How does a nanobody grip a site where greasy side chains sit beside charged groups and exposed backbone? That is the problem posed by this NADPH-dependent FMN reductase-like domain-containing protein from Actinomycetota. All structures and binding outcomes here, however plausible, are computed rather than measured.

The target sequence: MLALYASPRKKGNTAILLDELVAGAGEAGLEATVFHVASMDIRPCRECNACYEDGKCVQNDDMQQIYPHLAAARVVAMAAPVFSMNICAQAKALIDRCQCLWSARYVLKQTPVDPAFEAVRGGFFISCCGRDAPETFDCTRPTMAYFFYIIQVGGWESLTFAAVDEAGAIRRVPGALESAHDSGRSIES

The starting nanobody: EVQLVESGGGLVQPGRSLTLSCAASGFTVSKSLMGWYRQAPGKQRELVAAIFRRKIGYIDSVRGRFTISRDNAKNSIYLQMNSLRPEDTALYYCARYKNEGNLSPDNAYWGQGTQVTVSS

In silico complex, binder last:
Amino acid sequence: MLALYASPRKKGNTAILLDELVAGAGEAGLEATVFHVASMDIRPCRECNACYEDGKCVQNDDMQQIYPHLAAARVVAMAAPVFSMNICAQAKALIDRCQCLWSARYVLKQTPVDPAFEAVRGGFFISCCGRDAPETFDCTRPTMAYFFYIIQVGGWESLTFAAVDEAGAIRRVPGALESAHDSGRSIES
Amino acid sequence: EVQLVESGGGLVQPGRSLTLSCAASGFTVSKSLMGWYRQAPGKQRELVAAIFRRKIGYIDSVRGRFTISRDNAKNSIYLQMNSLRPEDTALYYCARYKNEGNLSPDNAYWGQGTQVTVSS
């Protein structure tokens, strides 16, 4: 399992939820590789198109540590809060840096993930927003669908909680942590 | 010790069927990502089908003809191959991927393979 913590707050609500998902997955025998994206040097895509040559990004930053796991993980989980009606900037920069995977598939006609594995790979999106307005997640759906599509994940689920603002508030939401834990436990069922 | 033993290969005419079996020991098949690979003469080894929990995937050239399945009681996986064609001729391998790490062939345990030959 690849677990991507995109919140700038290590102890933020989405991080707490992903911790529960990871714990549940561990009980089911699926170990996690963890990246705290906000503490990594991941620069945005520069639209240089150098990846058209070989399907690889030329930027030598911390994103290079993540690329091998995007193609290889059985499950990819992303925890990112909503900032300004979409996922936080840290998550979006990572997603934009996946353009080289698009280049591999569509410019170079490569198959970075075998089609049989694409169908058995899973995805999870975890998010929170501060407003009591569930429609705040509407713009995240097409963004996350594109992310999972471009990394060749065949299906994905989401766990989202509105009206969760202060750090740690998710612990007081009835059933939230249990839902994340149970989702992790059933991720291989 | 992880072991994978393939069986059920043979020589068959085009349009016929075969069932390949992979008996596993040293791990639980129901908790593992398992796959069938094949290697035709002069070609690279290719993934044919994969199974992980309730999810199943195939390559396009076998979809609708081949069926991967699992028997948890026998700790085994199977490949039902229908409507066989000459291009399906290959050495067929069972593979088990480790629970951690990537989906690279280097991160897998392999069986010895079972030969399937489709010839008129």

Numbering runs sequentially along each chain, not by an antibody scheme. The target offers a nonpolar helical patch at A116, F117 and V120, with loops carrying A72, R74, R121 and E188. The starting nanobody is the first running best.

What does G57R, in CDR2, do to predicted affinity? It reduces it sharply. The glycine only grazes target A116, A119 and V120, and with arginine the nanobody has no reliably modelled pose. There may be too little room beside the helix for this side chain.

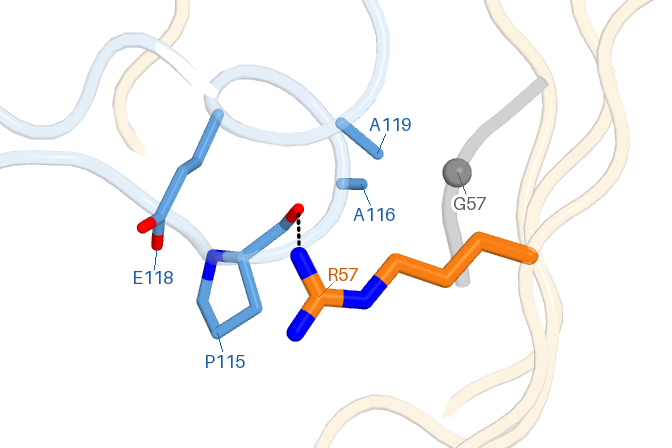
G57R near target P115, A116, E118 and A119, with the old residue gray, the new one orange and target residues blue. The close-ups each come from a single predicted structure, whose polar contacts are dashed; the description keeps to bonds found in a majority of the models.

Does L33Y, in CDR1, improve recognition of the target? No, predicted recognition worsens greatly. Leucine rests against target R74, F117 and V120, whereas the tyrosine variant cannot be placed with confidence. A larger ring with a polar tip probably fits this spot poorly.

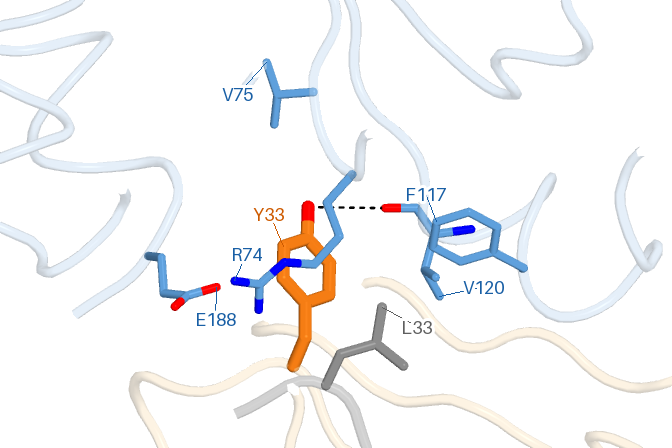
L33Y with target R74, F117, V120 and E188.

Would R53N, in CDR2, be worth keeping? Not especially; predicted binding barely changes, and arginine stays. Both residues hydrogen-bond to the backbone of target E188 and lie against E188 and S189, so a positive charge seems unnecessary. Elsewhere, binder E100 gains contact with target E31.

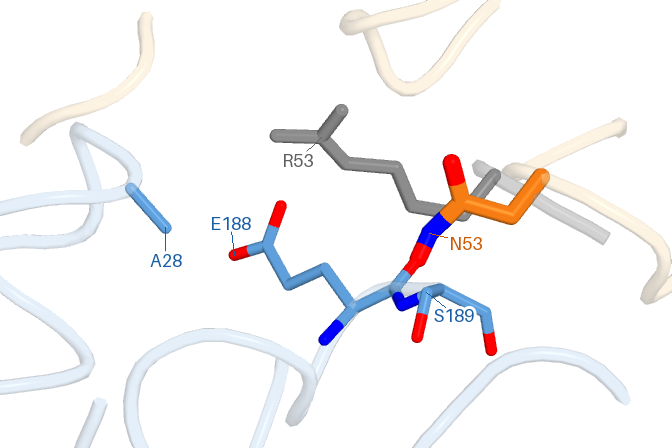
R53N beside target E188 and S189.

Is the N99D variant, altered in CDR3, a poorer binder than the running best? No, it is predicted to be far better, and becomes the running best. Asparagine brushes target G29, L30 and R74, while aspartate has no steady contact.

The contacts shift around it. Binder E100 replaces K98 in hydrogen-bonding through its backbone to target R74, binder L103 gains contact with R74, and binder A50 leaves target A116 and V120. Aspartate may act indirectly, by reshaping the loop or complementing the positive charge of R74.

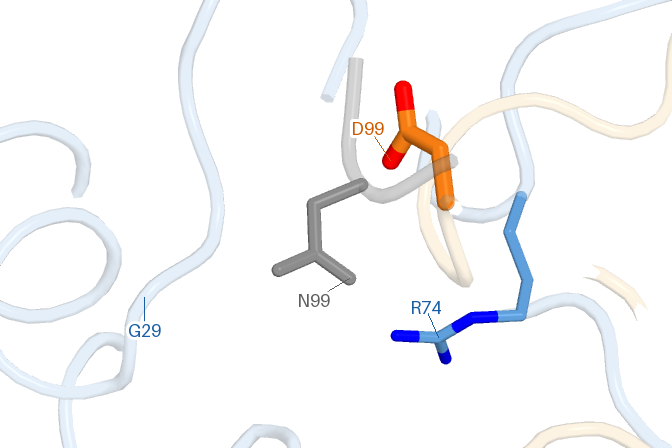
N99D with target G29 and R74.

Good or bad for binding: Y97I, in CDR3? Very bad, by prediction. Tyrosine lies against target F117, and isoleucine leaves no dependable binding arrangement. A branched aliphatic group apparently cannot replace the aromatic ring.

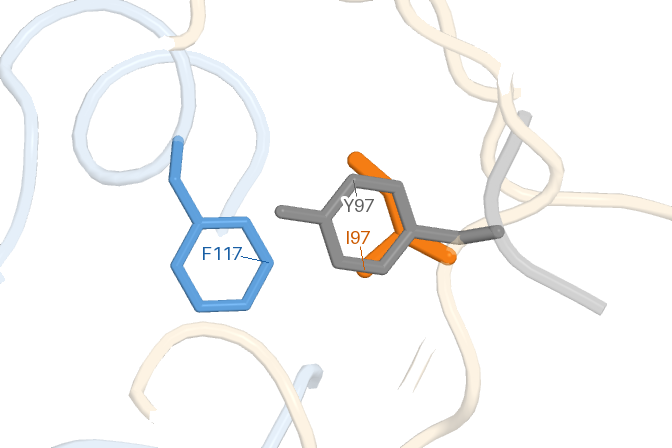
Y97I next to target F117.

What does G101F, in CDR3, do to affinity? It lowers predicted affinity steeply. In the running best, this glycine shares a backbone-to-backbone hydrogen bond with target R74. With phenylalanine the pose becomes uncertain, perhaps because the ring crowds the loop's close approach.

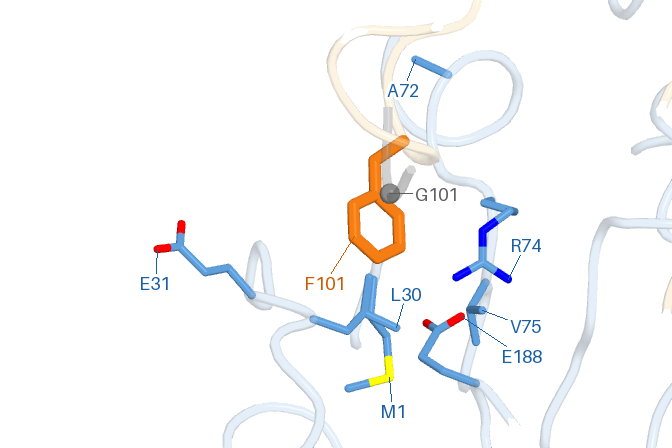
G101F, laid onto the earlier design's pose, with target L30, A72, R74 and E188.

Does G57Y improve recognition? No, modelled recognition is much worse. Glycine's light touch on target A116, A119 and V120 gives way to an uncertain pose. Tyrosine is neutral, so charge alone is unlikely to explain the earlier arginine result.

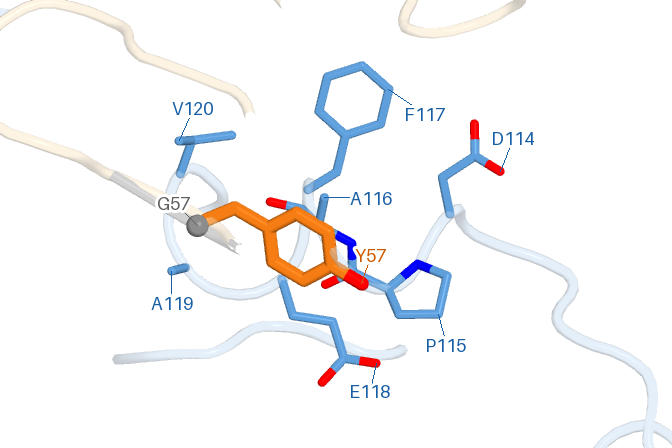
G57Y, overlaid on the earlier design's pose, with target residues D114 through V120.

If R53D were adopted, would it be worth keeping? No, predicted binding declines greatly. Arginine rests on target E188 and hydrogen-bonds to its backbone, while aspartate hardly reaches it. Since the similarly sized asparagine is tolerated in the starting design, repulsion between negative charges is a likely cause.

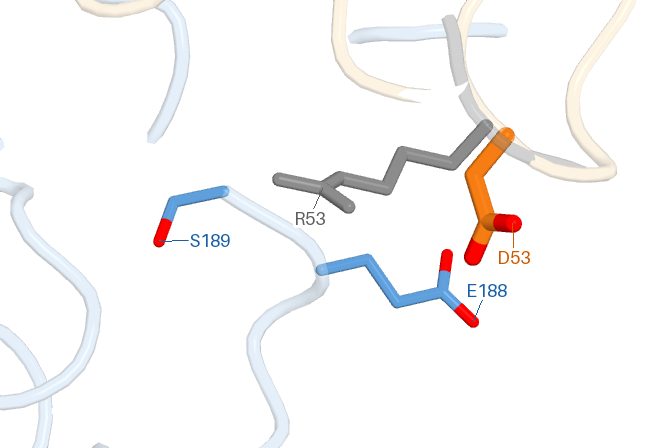
R53D beside target E188 and S189.

Is the A50T variant, altered in CDR2, a poorer binder than the running best? Yes, it is predicted to be poorer. Alanine contacts target F117, and threonine reaches A116 as well. The added contact may not repay the cost of fitting a branched, polar group against a nonpolar surface.

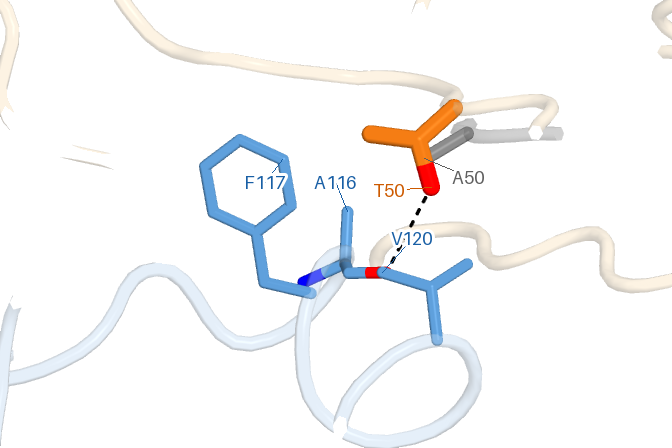
A50T with target A116, F117 and V120.

Good or bad for binding: G101N? Neither, by prediction, so glycine stays. The backbone hydrogen bond with target R74 goes, and asparagine instead leans on target L30. The exchange may roughly balance, and it suggests that this position can take a modest side chain, though not phenylalanine.

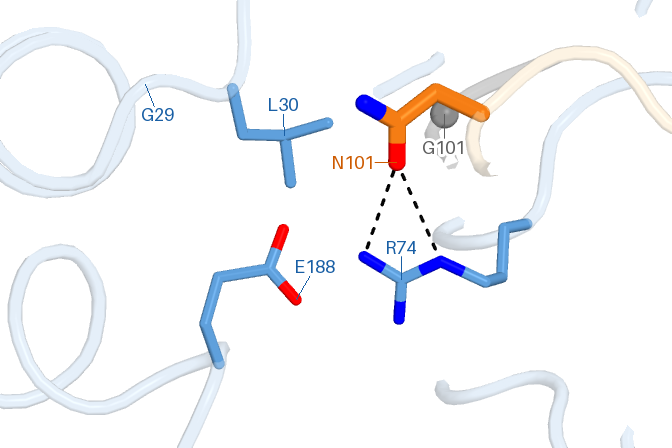
G101N with target G29, L30, R74 and E188.

What does I56V, in CDR2, do to predicted affinity? It reduces it. Both residues only skim target A119 and V120, so the contacts do not explain the loss.

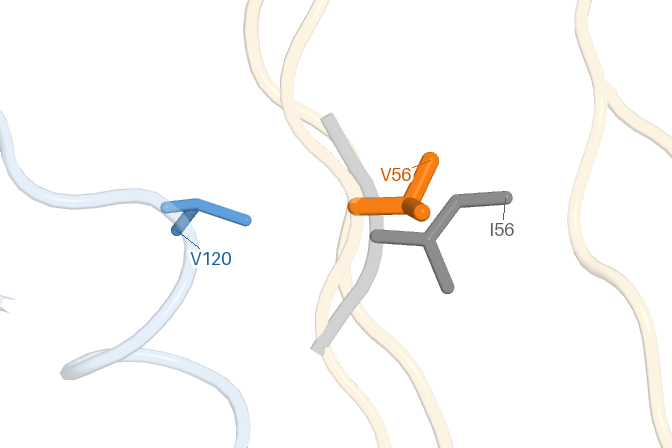
I56V near target V120.

Does K55R, in CDR2, confer better recognition? No, predicted recognition worsens markedly. Lysine lies on target V120, close to the like charge of target R74. Arginine keeps the V120 contact and adds a hydrogen bond to the backbone of target R121. These contacts look favorable and leave the decline unexplained.

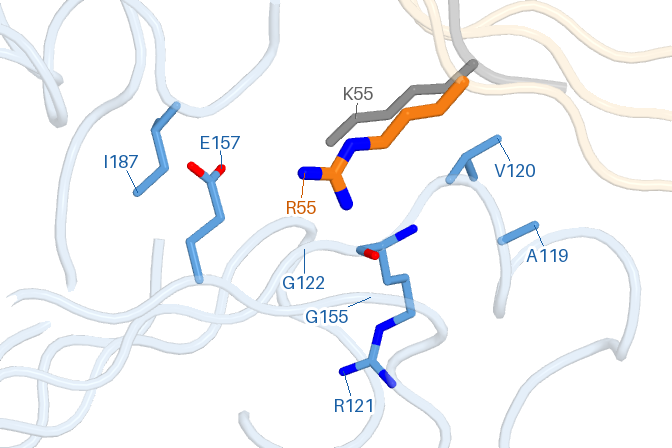
K55R with target A119, V120, R121 and G122.

Would E100S, in CDR3, be worth keeping? Yes, predicted binding improves greatly, and it joins N99D in the running best. Serine preserves the hydrogen bond from this position's backbone to target R74 and adds one to target E188. Replacing glutamate with a small hydrogen-bond donor plausibly turns repulsion from E188 into attraction.

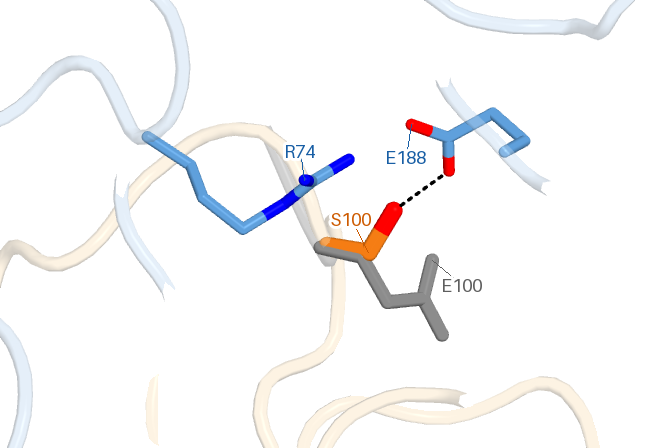
E100S with target R74 and E188.

Is the G57K variant a poorer binder than this new running best? Yes, far poorer in the prediction. Where glycine skirts target A116, A119 and V120, lysine yields no trustworthy pose. Even a flexible side chain seems not to fit.

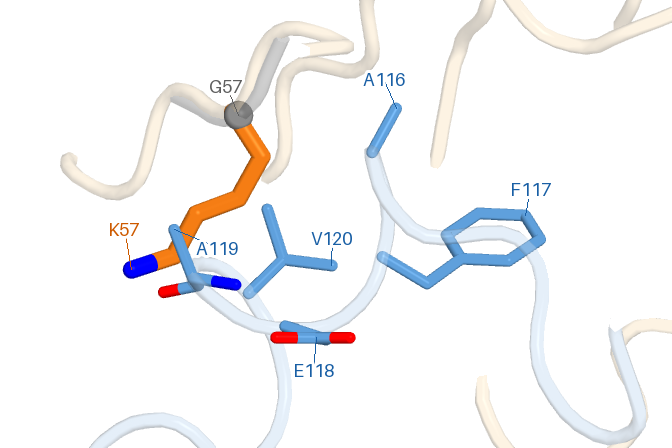
G57K, superimposed on the earlier design's pose, with target residues A116 through V120.

Good or bad for binding: G57A? Very bad, as modelled. Adding just a methyl group replaces glycine's faint contact with the target helix with an uncertain pose. As arginine, tyrosine and lysine fare alike, the position probably needs either glycine's tiny size or its unusual backbone freedom.

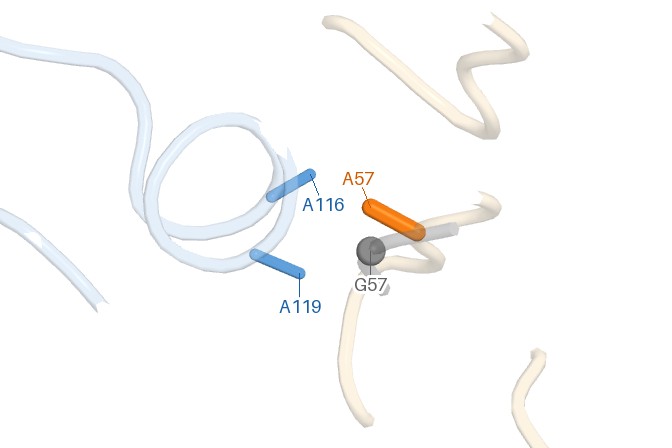
G57A near target A116 and A119.

What does S104I, in CDR3, do to affinity? It cuts predicted affinity sharply. Serine only brushes target A72, and isoleucine makes no lasting contact. Elsewhere, binder S100 loses its hydrogen bonds to target R74 and E188, and binder G101 loses its bond to R74. Binder A50 gains contact with target A116 and V120, and binder F52 with V120. The nanobody seems to shift toward the helix at the expense of its CDR3 hydrogen bonds.

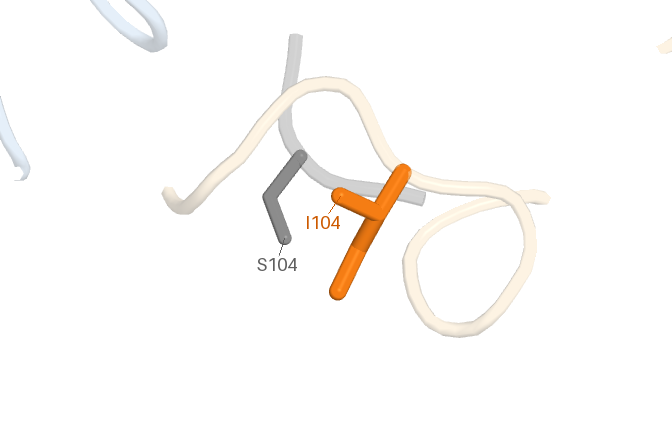
S104I, with no target residue close enough to be drawn.

Does F52H, in CDR2, improve recognition? No; predicted recognition is essentially unaffected, and phenylalanine stays. Its ring lies against target R74 and E188, whereas histidine hydrogen-bonds to both and rests only on R74. The new bonds may merely offset lost packing and the cost of shedding water.

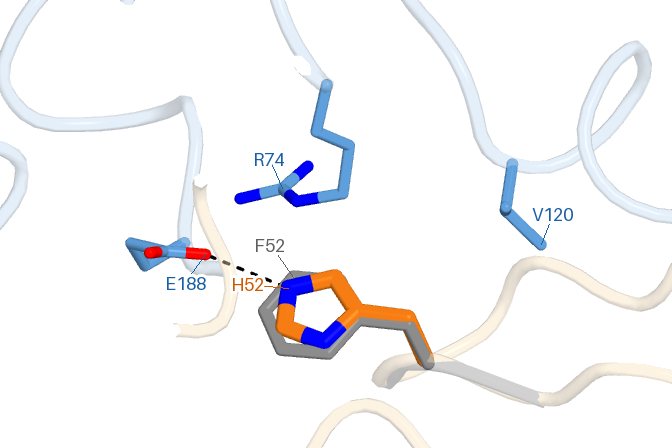
F52H with target R74, V120 and E188.

If L103D were adopted in CDR3, would it be worth keeping? No, predicted binding falls a long way. Leucine nestles among target A72, A73, R74, F117 and R121, with a backbone-to-backbone hydrogen bond to A72. The aspartate variant has no convincing pose, probably because a short, charged group cannot fill this space and is costly to bury.

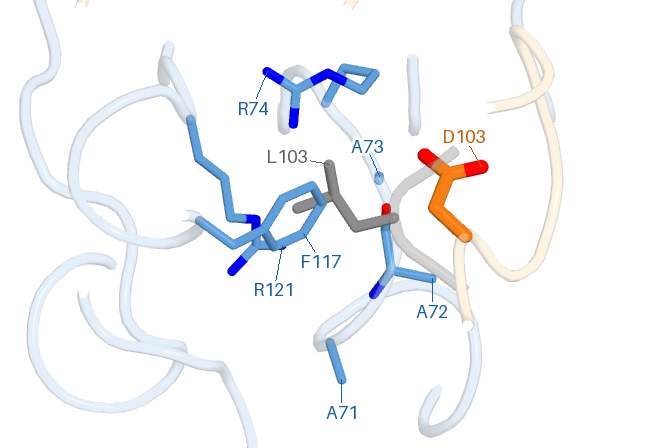
L103D with target A72, A73, R74, F117 and R121.

The best design overall carries the substitutions N99D and E100S. It is predicted to bind far better than the start, and its interface is modelled with confidence.

Its sequence: EVQLVESGGGLVQPGRSLTLSCAASGFTVSKSLMGWYRQAPGKQRELVAAIFRRKIGYIDSVRGRFTISRDNAKNSIYLQMNSLRPEDTALYYCARYKDSGNLSPDNAYWGQGTQVTVSS

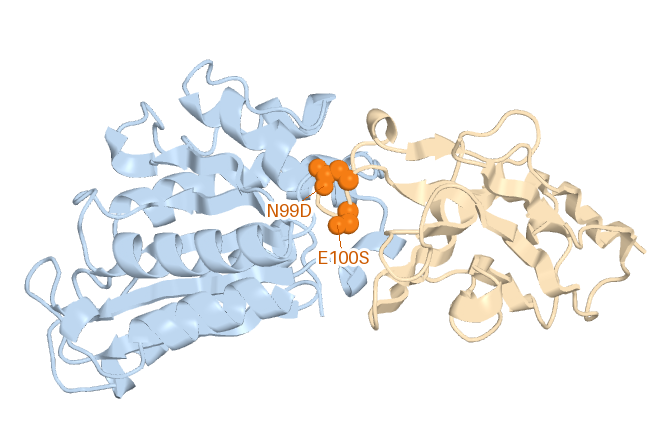
The whole final complex, with the target pale blue, the binder pale orange and the side chains that differ from the start as orange spheres.

The predictions favor a binder that covers target F117 with nonpolar and aromatic side chains, here L33, L47, A50, Y97 and L103. Among the residues tried, they prefer leucine at binder positions 33 and 103, a small alanine at 50 and an aromatic ring at 97.

Around target R74 and E188, they favor backbone hydrogen bonds from CDR3, a small hydrogen-bond donor at binder position 100 and aspartate at 99, although that residue has no steady contact. The binder has some latitude nearby: phenylalanine or histidine at 52, arginine or asparagine at 53, and glycine or asparagine at 101.

They disfavor negative charge at binder positions 53, 100 and 103, bulky nonpolar groups at 101 and 104, and every replacement tried for G57. They also favor keeping binder K55 and I56, where even conservative substitutions weaken predicted binding.